# Shaping an antibody Fv against an archaeal Trm112p-like protein

A surface that mixes oily and charged side chains poses a chemical problem. Covering the oily groups is generally rewarding, but stripping water from a neighboring charge is costly unless the binder supplies a polar partner. The target here, a Trm112p-like protein from Archaea, has such a mixture, and the binder is an antibody Fv of 229 residues. All structures and binding effects described here come from computation, and none from measurement.

Target sequence: MNKKMMNILACPIDKHFPLEIFESKMKDDVVVEGALYCTDCSRFYPIIEEIPIMLPDELRDKKQDIDFLNNNQEKLPEKIIKQASPWHL

Starting design: VH: EVQLVESGGGLVQPGGSLRLSCAASGFTLKRHAIHWVRQAPGKGLEWVASINTLDGSTSYADSVKGRFTISADTSKNTAYLQMNSLRAEDTAVYYCARGIPVGLITLGFAYWGQGTLVTVSS VL: DIQMTQSPSSLSASVGDRVTITCRASQSIDNALAWYQQKPGKAPKLLIYSADFLQSGVPSRFSGSRSGTDFTLTISSLQPEDFATYYCQQSYSYPFTFGQGTKVEIK

Predicted starting complex, target first:
């Protein structure tokens, strides 16, 4: 994900702007893996293969999201890993 | 590496049918929308249809509604365009494309196939 | 439907020239506009998305801007490989629509 996209991305649930970004893996200036976080509704949105997966809850894949959290629990903050919506570890 | 490869184009008579395929590699269709865009010889680009595999939603240009059907088979990582009741004005190169996904929103078509030619002629 | 009006339909320019191409939306589309380059016999190539975001691998001589419903693609110093046809496209709402194209030719 190009970090300049943070200037246009809002929470798909409550339209809060700006979102917070947390990087797990970078390649040069591109976020390859990480998470976006909404401070208003406490939702996280994974960044996987440079793509922010910004979906409403009913379209989220819980197994995929839990696997993502497990794989990133050492690099992402506790508010995402242990406390975020729609689910956490 | 992300790749899209179209196939299934050819010569067909008016009123005939043809099925185009868009084989994807380097990413999973399961997370993406696929778009068909056509270009008549010497003309500009025209959006034809889209499928979003996230919610199964489809959209069609008015010029093809009721005649064309877009679908996806995620087990084969392939999208399809079924074209029925073909007309001479459907003659074009047909491209499949993938957007830059941000949830259900497409920001632009970052990846395109090479195109497949459909000629509708008597 | 949202109509995209692109101008000019063609232009002739020399290497090193500054080139501008404009696109007007028939209604508000926010920043949901992309620019493509297409060479004969090839698929279109994404240059700019969200009005002014440069796609990865695209040279920095390309830039986009917005003023209301008016959008501009600028090539700051035209290179030999930039002779092509350019399209704008809105992705604000279905049906997605393209401008008619601008052919940039060598003078």
């Amino acid at each position: 994900m190009n970090k300049k996209m943070m200037n246009i991305l809002a929470c798909p649930i409550d339209k809060h702007f700006p979102l917070e970004i947390f990087e797990s893996k970078m390649k040069d200036d591109v976020v390859v893996e990480g998470a976006l976080y909404c401070t208003d509704c406490s939702r996280f949105y994974p960044i996987i293969e440079e793509i922010p997966i910004m979906l409403p809850d009913e379209l989220r894949d819980k197994k995929q999201d839990i696997d993502f959290l497990n794989n990133n629990q050492e690099k992402l903050p506790e508010k995402i890993i242990k406390q975020a919506s729609p689910w956490h570890l | 590496e992300v790749q899209l490869v179209e196939s299934g184009g050819g010569l067909v008579q008016p009123g005939g049918s043809l099925r185009l395929s868009c084989a994807a590699s380097g990413f999973t269709l399961k997370r993406h929308a696929i778009h068909w865009v056509r270009q008549a010889p010497g003309k500009g680009l025209e959006w034809v249809a889209s499928i979003n595999t996230l919610d199964g939603s489809t959209s069609y240009a008015d010029s093809v509604k009721g005649r064309f059907t877009i679908s996806a088979d995620t087990s084969k990582n392939t999208a399809y365009l079924q074209m029925n009741s073909l007309r001479a004005e459907d003659t074009a190169v047909y491209y499949c494309a993938r957007g830059i996904p941000v949830g259900l929103i497409t920001l632009g078509f970052a990846y395109w196939g090479q195109g497949t030619l459909v000629t509708v002629s008597s | 439907d949202i109509q995209m009006t692109q101008s000019p339909s063609s232009l002739s320019a020399s290497v090193g020239d500054r080139v501008t191409i404009t696109c007007r939306a028939s209604q508000s589309i926010d920043n949901a506009l992309a620019w493509y380059q297409q060479k004969p016999g090839k698929a279109p190539k994404l240059l700019i998305y969200s009005a002014d975001f440069l796609q990865s691998g695209v040279p920095s001589r390309f830039s986009g801007s917005r003023s209301g419903t008016d959008f501009t693609l600028t090539i700051s110093s035209l290179q030999p490989e930039d002779f092509a046809t350019y399209y704008c496209q809105q992705s604000y709402s279905y049906p997605f629509t393209f401008g008619q194209g601008t052919k940039v030719e060598i003078k």

Residues are numbered sequentially along each chain, not by an antibody numbering scheme. The starting design is the running best at the outset, although its position on the target cannot be reliably predicted.

## The CDR loops of both chains

What happens with heavy-chain p.Asp55Arg/p.Pro101Phe?

Result: The variant scores below the running best and is dropped. It reverses a charge in CDR-H2 and replaces a rigid proline in CDR-H3 with an aromatic ring. Neither design settles into a dependable binding position, so contacts offer no explanation, and neither change can be blamed alone.

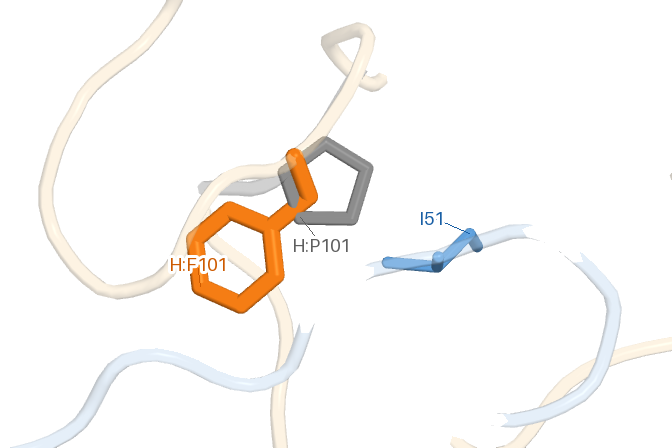
Heavy-chain p.Pro101Phe with target Ile51, showing the old side chain in gray, the new one in orange and the target in blue. Throughout, dashed lines are the polar contacts of just the one model drawn; only those that persist from model to model count as bonds in the text.

How does light-chain p.Ser50Leu fare?

Result: The change is computed to be about neutral, and the serine stays. Leucine gives CDR-L2 a larger, oilier side chain, but the placement of the antibody remains too uncertain to assign it a partner.

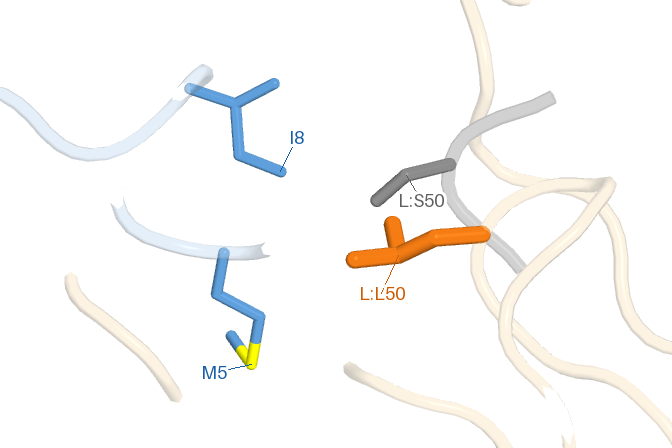
Light-chain p.Ser50Leu with target Met5 and Ile8.

What comes of heavy-chain p.Arg31Thr/p.Leu104Asn?

Result: The pair is expected to hurt binding and is set aside. CDR-H1 loses a positive charge and CDR-H3 loses a hydrophobic side chain, each in favor of a small polar group. Either could matter, but there is no trustworthy complex from which to judge.

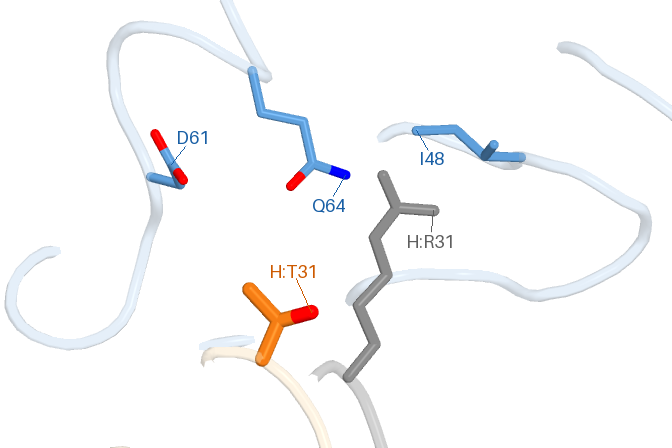
Heavy-chain p.Arg31Thr with target Ile48, Asp61 and Gln64.

## The middle of CDR-H3

What does heavy-chain p.Val102Trp do?

Result: It is computed to be unfavorable, so valine remains. Tryptophan is far bulkier than valine, and the loop may have trouble accommodating it. With the binding geometry unresolved for both designs, this is only an inference.

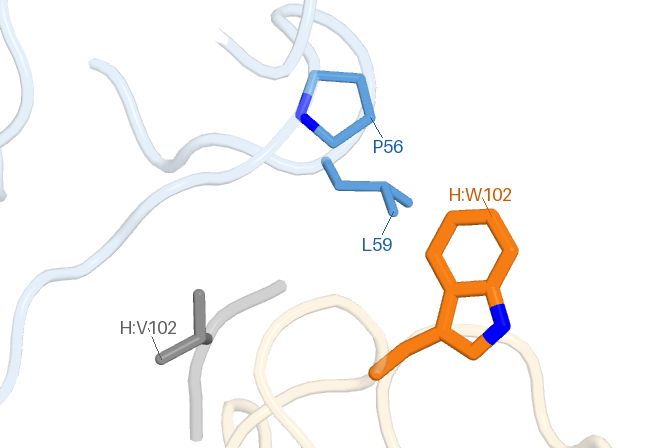
Heavy-chain p.Val102Trp with target Pro56 and Leu59, the old binder laid onto the new pose.

How does heavy-chain p.Val102Tyr compare with the running best?

Result: It also scores below the running best and is discarded. Again there are no reliable contacts to read. Since both aromatic replacements lose to valine, this position plausibly prefers a compact side chain.

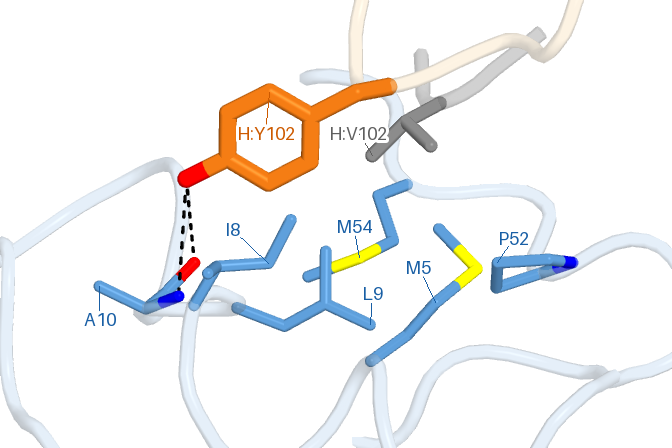
Heavy-chain p.Val102Tyr with target Met5, Ile8, Leu9, Ala10, Pro52 and Met54.

What is the effect of heavy-chain p.Pro101Thr?

Result: The change is expected to help, and this variant becomes the running best. The antibody now takes up a defined position in the model, with heavy-chain Thr101 just brushing target Ile51 and Pro52.

So light a touch seems too little to explain the gain. Replacing proline frees the backbone and restores an amide hydrogen, which may let CDR-H3 adopt a more suitable shape. The earlier phenylalanine also removed the proline, but it added bulk and came with a second change, so it does not settle the matter.

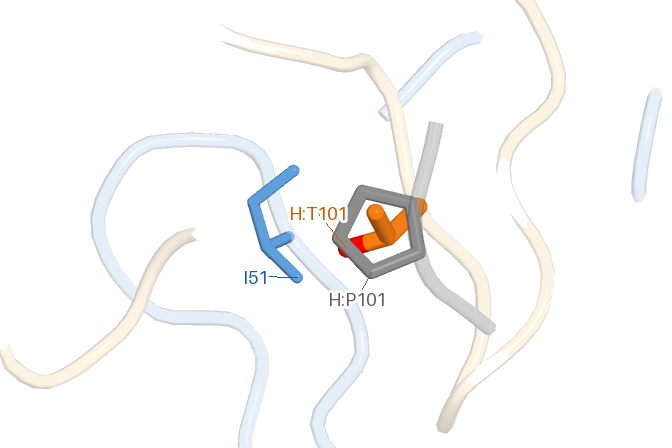
Heavy-chain p.Pro101Thr with target Ile51.

## CDR-H1 and the start of CDR-H3

What follows from heavy-chain p.His32Phe?

Result: The variant scores far below the running best, and histidine is retained. Heavy-chain His32, in CDR-H1, hydrogen bonds to target Glu49 while resting against Ile51. With phenylalanine, the model no longer places the antibody with any certainty.

Phenylalanine offers a ring for the isoleucine but nothing polar for the glutamate. Histidine's ability to serve both neighbors with a small ring probably suits this spot.

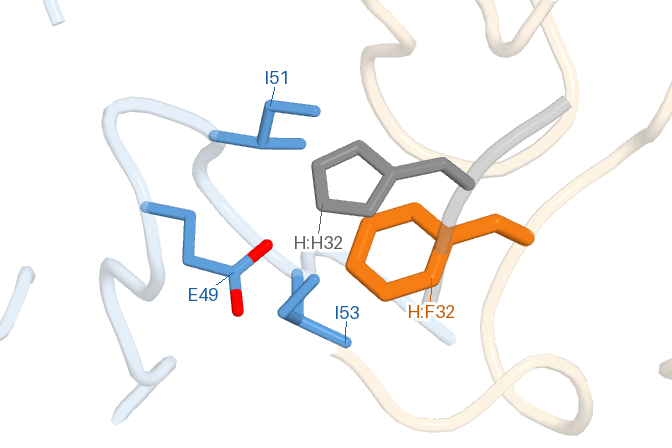
Heavy-chain p.His32Phe with target Glu49, Ile51 and Ile53.

How does the design respond to heavy-chain p.Phe27Pro/p.Ile100Tyr?

Result: The pair is computed to be strongly unfavorable and is not kept. In the running best, heavy-chain Phe27 only grazes target Glu49, and heavy-chain Ile100 only grazes Ile51. The variant has no dependable binding position.

Such faint contacts hardly account for so large a loss. Proline may distort CDR-H1, or tyrosine may crowd CDR-H3, but the two effects cannot be separated.

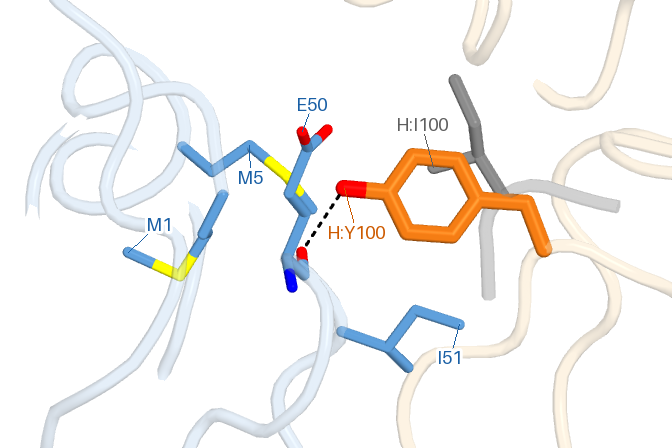
Heavy-chain p.Ile100Tyr with target Met1, Met5, Glu50 and Ile51.

## The light chain and the target's N-terminus

What happens with light-chain p.Tyr49Arg?

Result: It is expected to hurt considerably, so tyrosine stays. Light-chain Tyr49 is a framework residue that hydrogen bonds to target Asn2. Once it becomes arginine, the predicted complex is no longer well defined.

Arginine can donate hydrogen bonds too, but it is flexible and charged. A firm, neutral ring may be a better match for the target's N-terminal region, which carries both lysines and methionines.

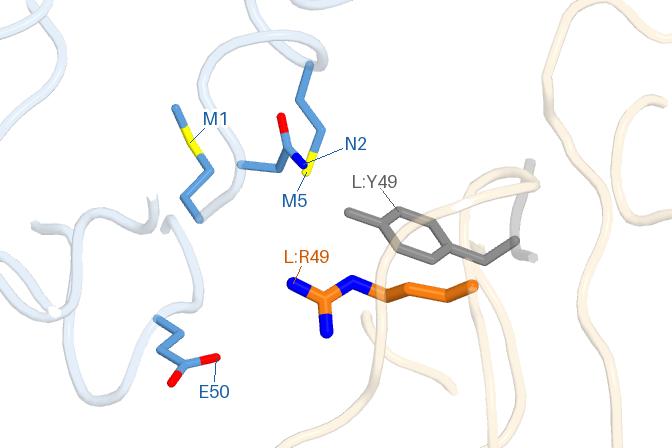
Light-chain p.Tyr49Arg with target Met1, Asn2, Met5 and Glu50.

Where does light-chain p.Phe53Ile leave the design?

Result: The variant scores above the running best and takes its place. In CDR-L2, the phenylalanine lay against target Lys4, Met5 and Ile8 in the N-terminal helix. Isoleucine keeps Lys4 and Met5, gives up Ile8 and reaches Asn2.

Elsewhere, heavy-chain Arg31 loses its hydrogen bond and packing with target Gln64, and heavy-chain Val102 loses its packing with Met5. A smaller hydrophobic group may let the antibody sit more comfortably against the helix, though the contacts alone do not explain the gain.

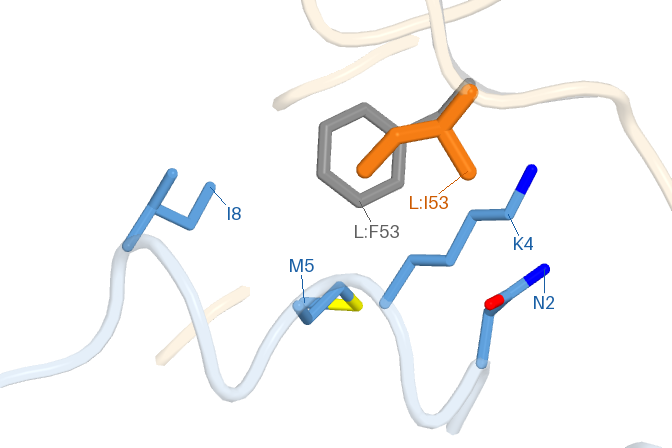
Light-chain p.Phe53Ile with target Asn2, Lys4, Met5 and Ile8.

## CDR-H1 and its neighbors around target Glu49

What does heavy-chain p.Arg31Tyr bring?

Result: The change is computed to be favorable and is carried into a new running best. The arginine lay against target Ile48 and formed a salt bridge with Glu49. Tyrosine gives up that bridge and lies across Ile48, Glu49 and Gln64, while heavy-chain Leu54 in CDR-H2 gains contact with target Ile53.

Broad coverage by a ring appears to be worth more here than the charge pair. Exposed salt bridges often contribute little, because water competes for both partners.

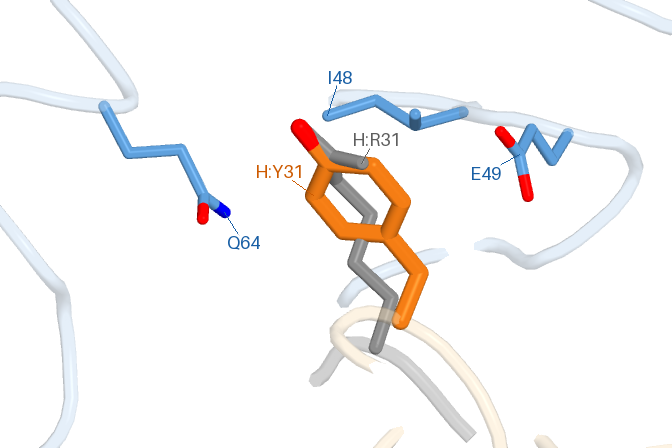
Heavy-chain p.Arg31Tyr with target Ile48, Glu49 and Gln64.

How does heavy-chain p.Phe27Tyr turn out?

Result: It scores below the running best, and phenylalanine is kept. Both rings make only glancing contact with target Glu49, so the interface does not explain the drop. This position commonly supports CDR-H1 from within, where an added hydroxyl may fit poorly.

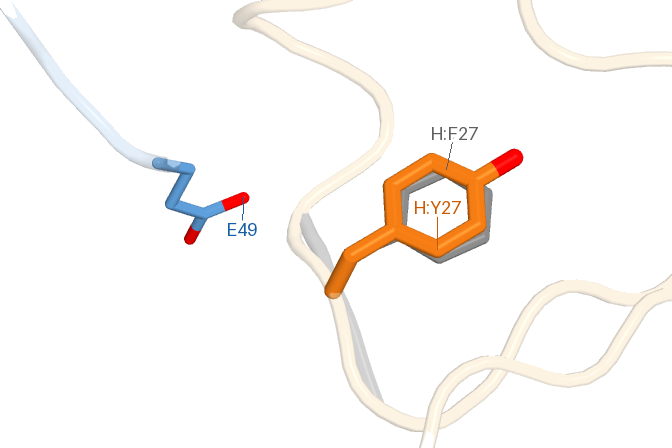
Heavy-chain p.Phe27Tyr with target Glu49.

What is the outcome of heavy-chain p.His32Tyr/p.Gly103Leu?

Result: The variant falls far below the running best in score and is dropped. Heavy-chain His32 had hydrogen bonded to target Glu49 and nestled against Glu49 and Ile51. Heavy-chain Gly103, in CDR-H3, had made a backbone-to-backbone hydrogen bond with target Pro52. After the changes, no binding position can be trusted.

Glycine allows backbones to approach closely, which leucine could obstruct. The larger ring at position 32 could be equally responsible.

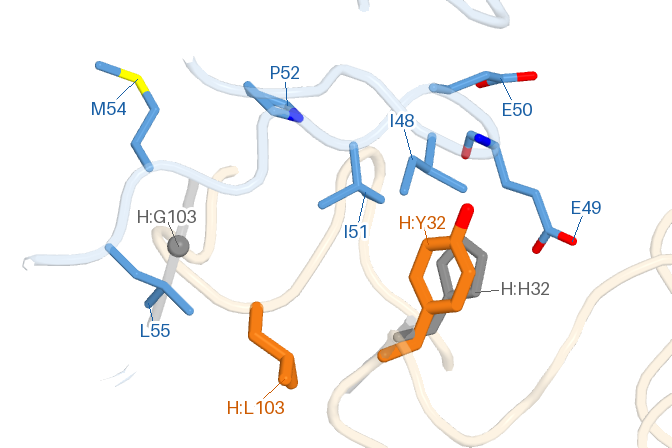
Heavy-chain p.His32Tyr/p.Gly103Leu with target Ile48, Glu49, Glu50, Ile51, Pro52, Met54 and Leu55, the variant laid onto the earlier design's pose.

What about heavy-chain p.Phe109Leu?

Result: It scores about level with the running best and is not adopted. Neither side chain at this CDR-H3 position makes consistent contact with the target, which fits the lack of a clear effect.

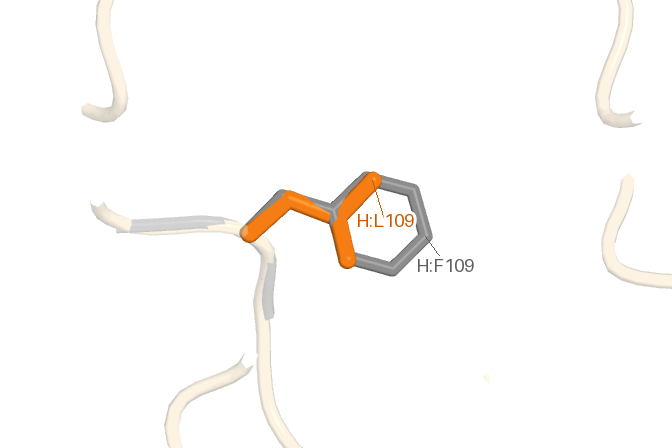
Heavy-chain p.Phe109Leu, with no target residue near enough to draw.

What happens when heavy-chain p.His32Tyr is paired with light-chain p.Leu54Thr?

Result: The combination is expected to hurt greatly, and the running best stands. Like histidine, heavy-chain Tyr32 hydrogen bonds to target Glu49 and contacts Ile51. It adds a hydrogen bond to the Glu49 backbone but no longer packs against that residue. Light-chain position 54, in CDR-L2, merely skims target Asn2 with either side chain.

Nearby, heavy-chain Tyr31 gains packing with target Ile53 and a hydrogen bond to Gln64 but loses its packing with Glu49. Heavy-chain Leu54 loses target Ile53.

The added hydrogen bonds bring no net predicted benefit, and the contacts do not account for the size of the loss. Every variant with a larger ring at heavy-chain position 32 scores far lower, suggesting that size matters as well as polarity, although tyrosine is never tested alone.

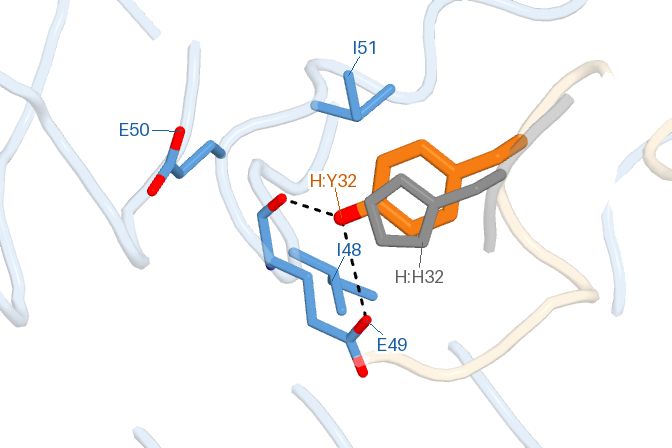
Heavy-chain p.His32Tyr with target Ile48, Glu49, Glu50 and Ile51.

How does heavy-chain p.Thr28Arg/p.Tyr111Arg fare?

Result: The pair is computed to be favorable, and both changes enter the running best. Heavy-chain Thr28, in CDR-H1, hydrogen bonded to target Glu49 through both its backbone and its side chain. Arginine preserves the backbone bond, lies along Glu49 and forms a salt bridge with it, while heavy-chain Tyr31 loses its packing with that glutamate.

At the end of CDR-H3, heavy-chain Tyr111 had brushed target Glu50, whereas Arg111 has no persistent partner. The salt bridge is a plausible source of the gain, but added positive charge near the acidic loop may also help, and neither change is isolated.

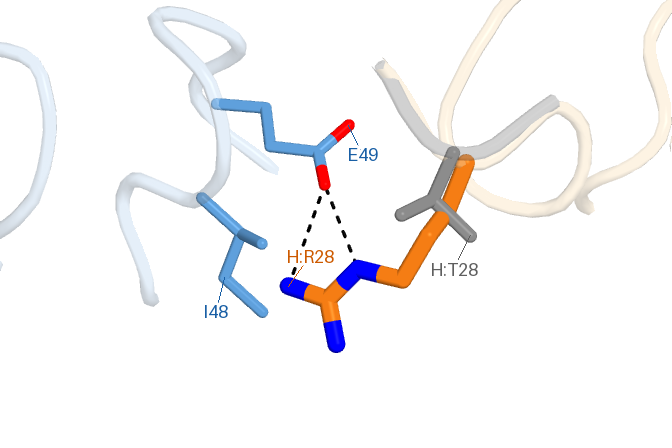
Heavy-chain p.Thr28Arg with target Ile48 and Glu49.

## The interface as a whole

The best design overall carries heavy-chain p.Thr28Arg/p.Arg31Tyr/p.Pro101Thr/p.Tyr111Arg and light-chain p.Phe53Ile. It scores far above the starting design, and its interface is predicted with confidence.

Final design: VH: EVQLVESGGGLVQPGGSLRLSCAASGFRLKYHAIHWVRQAPGKGLEWVASINTLDGSTSYADSVKGRFTISADTSKNTAYLQMNSLRAEDTAVYYCARGITVGLITLGFARWGQGTLVTVSS VL: DIQMTQSPSSLSASVGDRVTITCRASQSIDNALAWYQQKPGKAPKLLIYSADILQSGVPSRFSGSRSGTDFTLTISSLQPEDFATYYCQQSYSYPFTFGQGTKVEIK

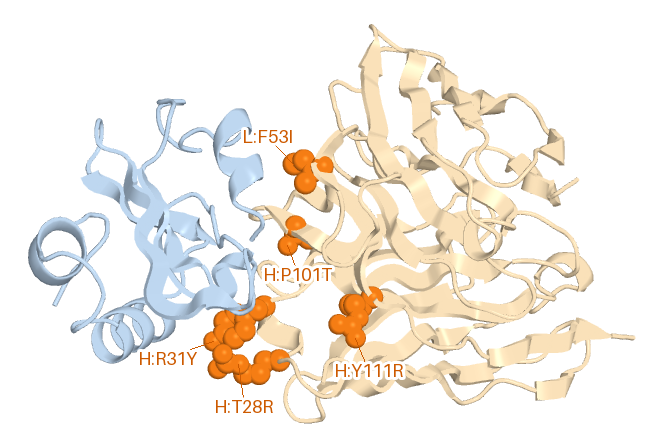
The whole final complex, with the target in pale blue, the binder in pale orange and the side chains that differ from the start as orange spheres.

The predictions favor polar partners for target Glu49, with hydrophobic coverage beside them. Heavy-chain Arg28 supplies a salt bridge and a backbone hydrogen bond. Heavy-chain His32 offers a small polar ring that bonds to Glu49 and covers Ile51, and heavy-chain Tyr31 spreads an aromatic ring over target Ile48 and Gln64.

Along the target's hydrophobic loop and N-terminal helix, the favored design uses mostly aliphatic side chains. Heavy-chain Val102 meets target Leu9, Pro52 and Met54, while heavy-chain Gly103 bonds to the Pro52 backbone. Heavy-chain Leu54 covers target Ile53 and Leu55, and heavy-chain Leu104 also meets Leu55. Target Met5 is enclosed by heavy-chain Leu107, light-chain Tyr49 and light-chain Ile53, the last also reaching Asn2 and Lys4. Several of these positions are never varied alone, so their importance is inferred from contacts.

The predictions argue against proline at heavy-chain position 101, where threonine does better, and against larger rings at heavy-chain positions 32 and 102. They also disfavor tyrosine at heavy-chain position 27 and arginine at light-chain position 49. Replacing heavy-chain Gly103 looks risky, though that evidence comes only from a paired change.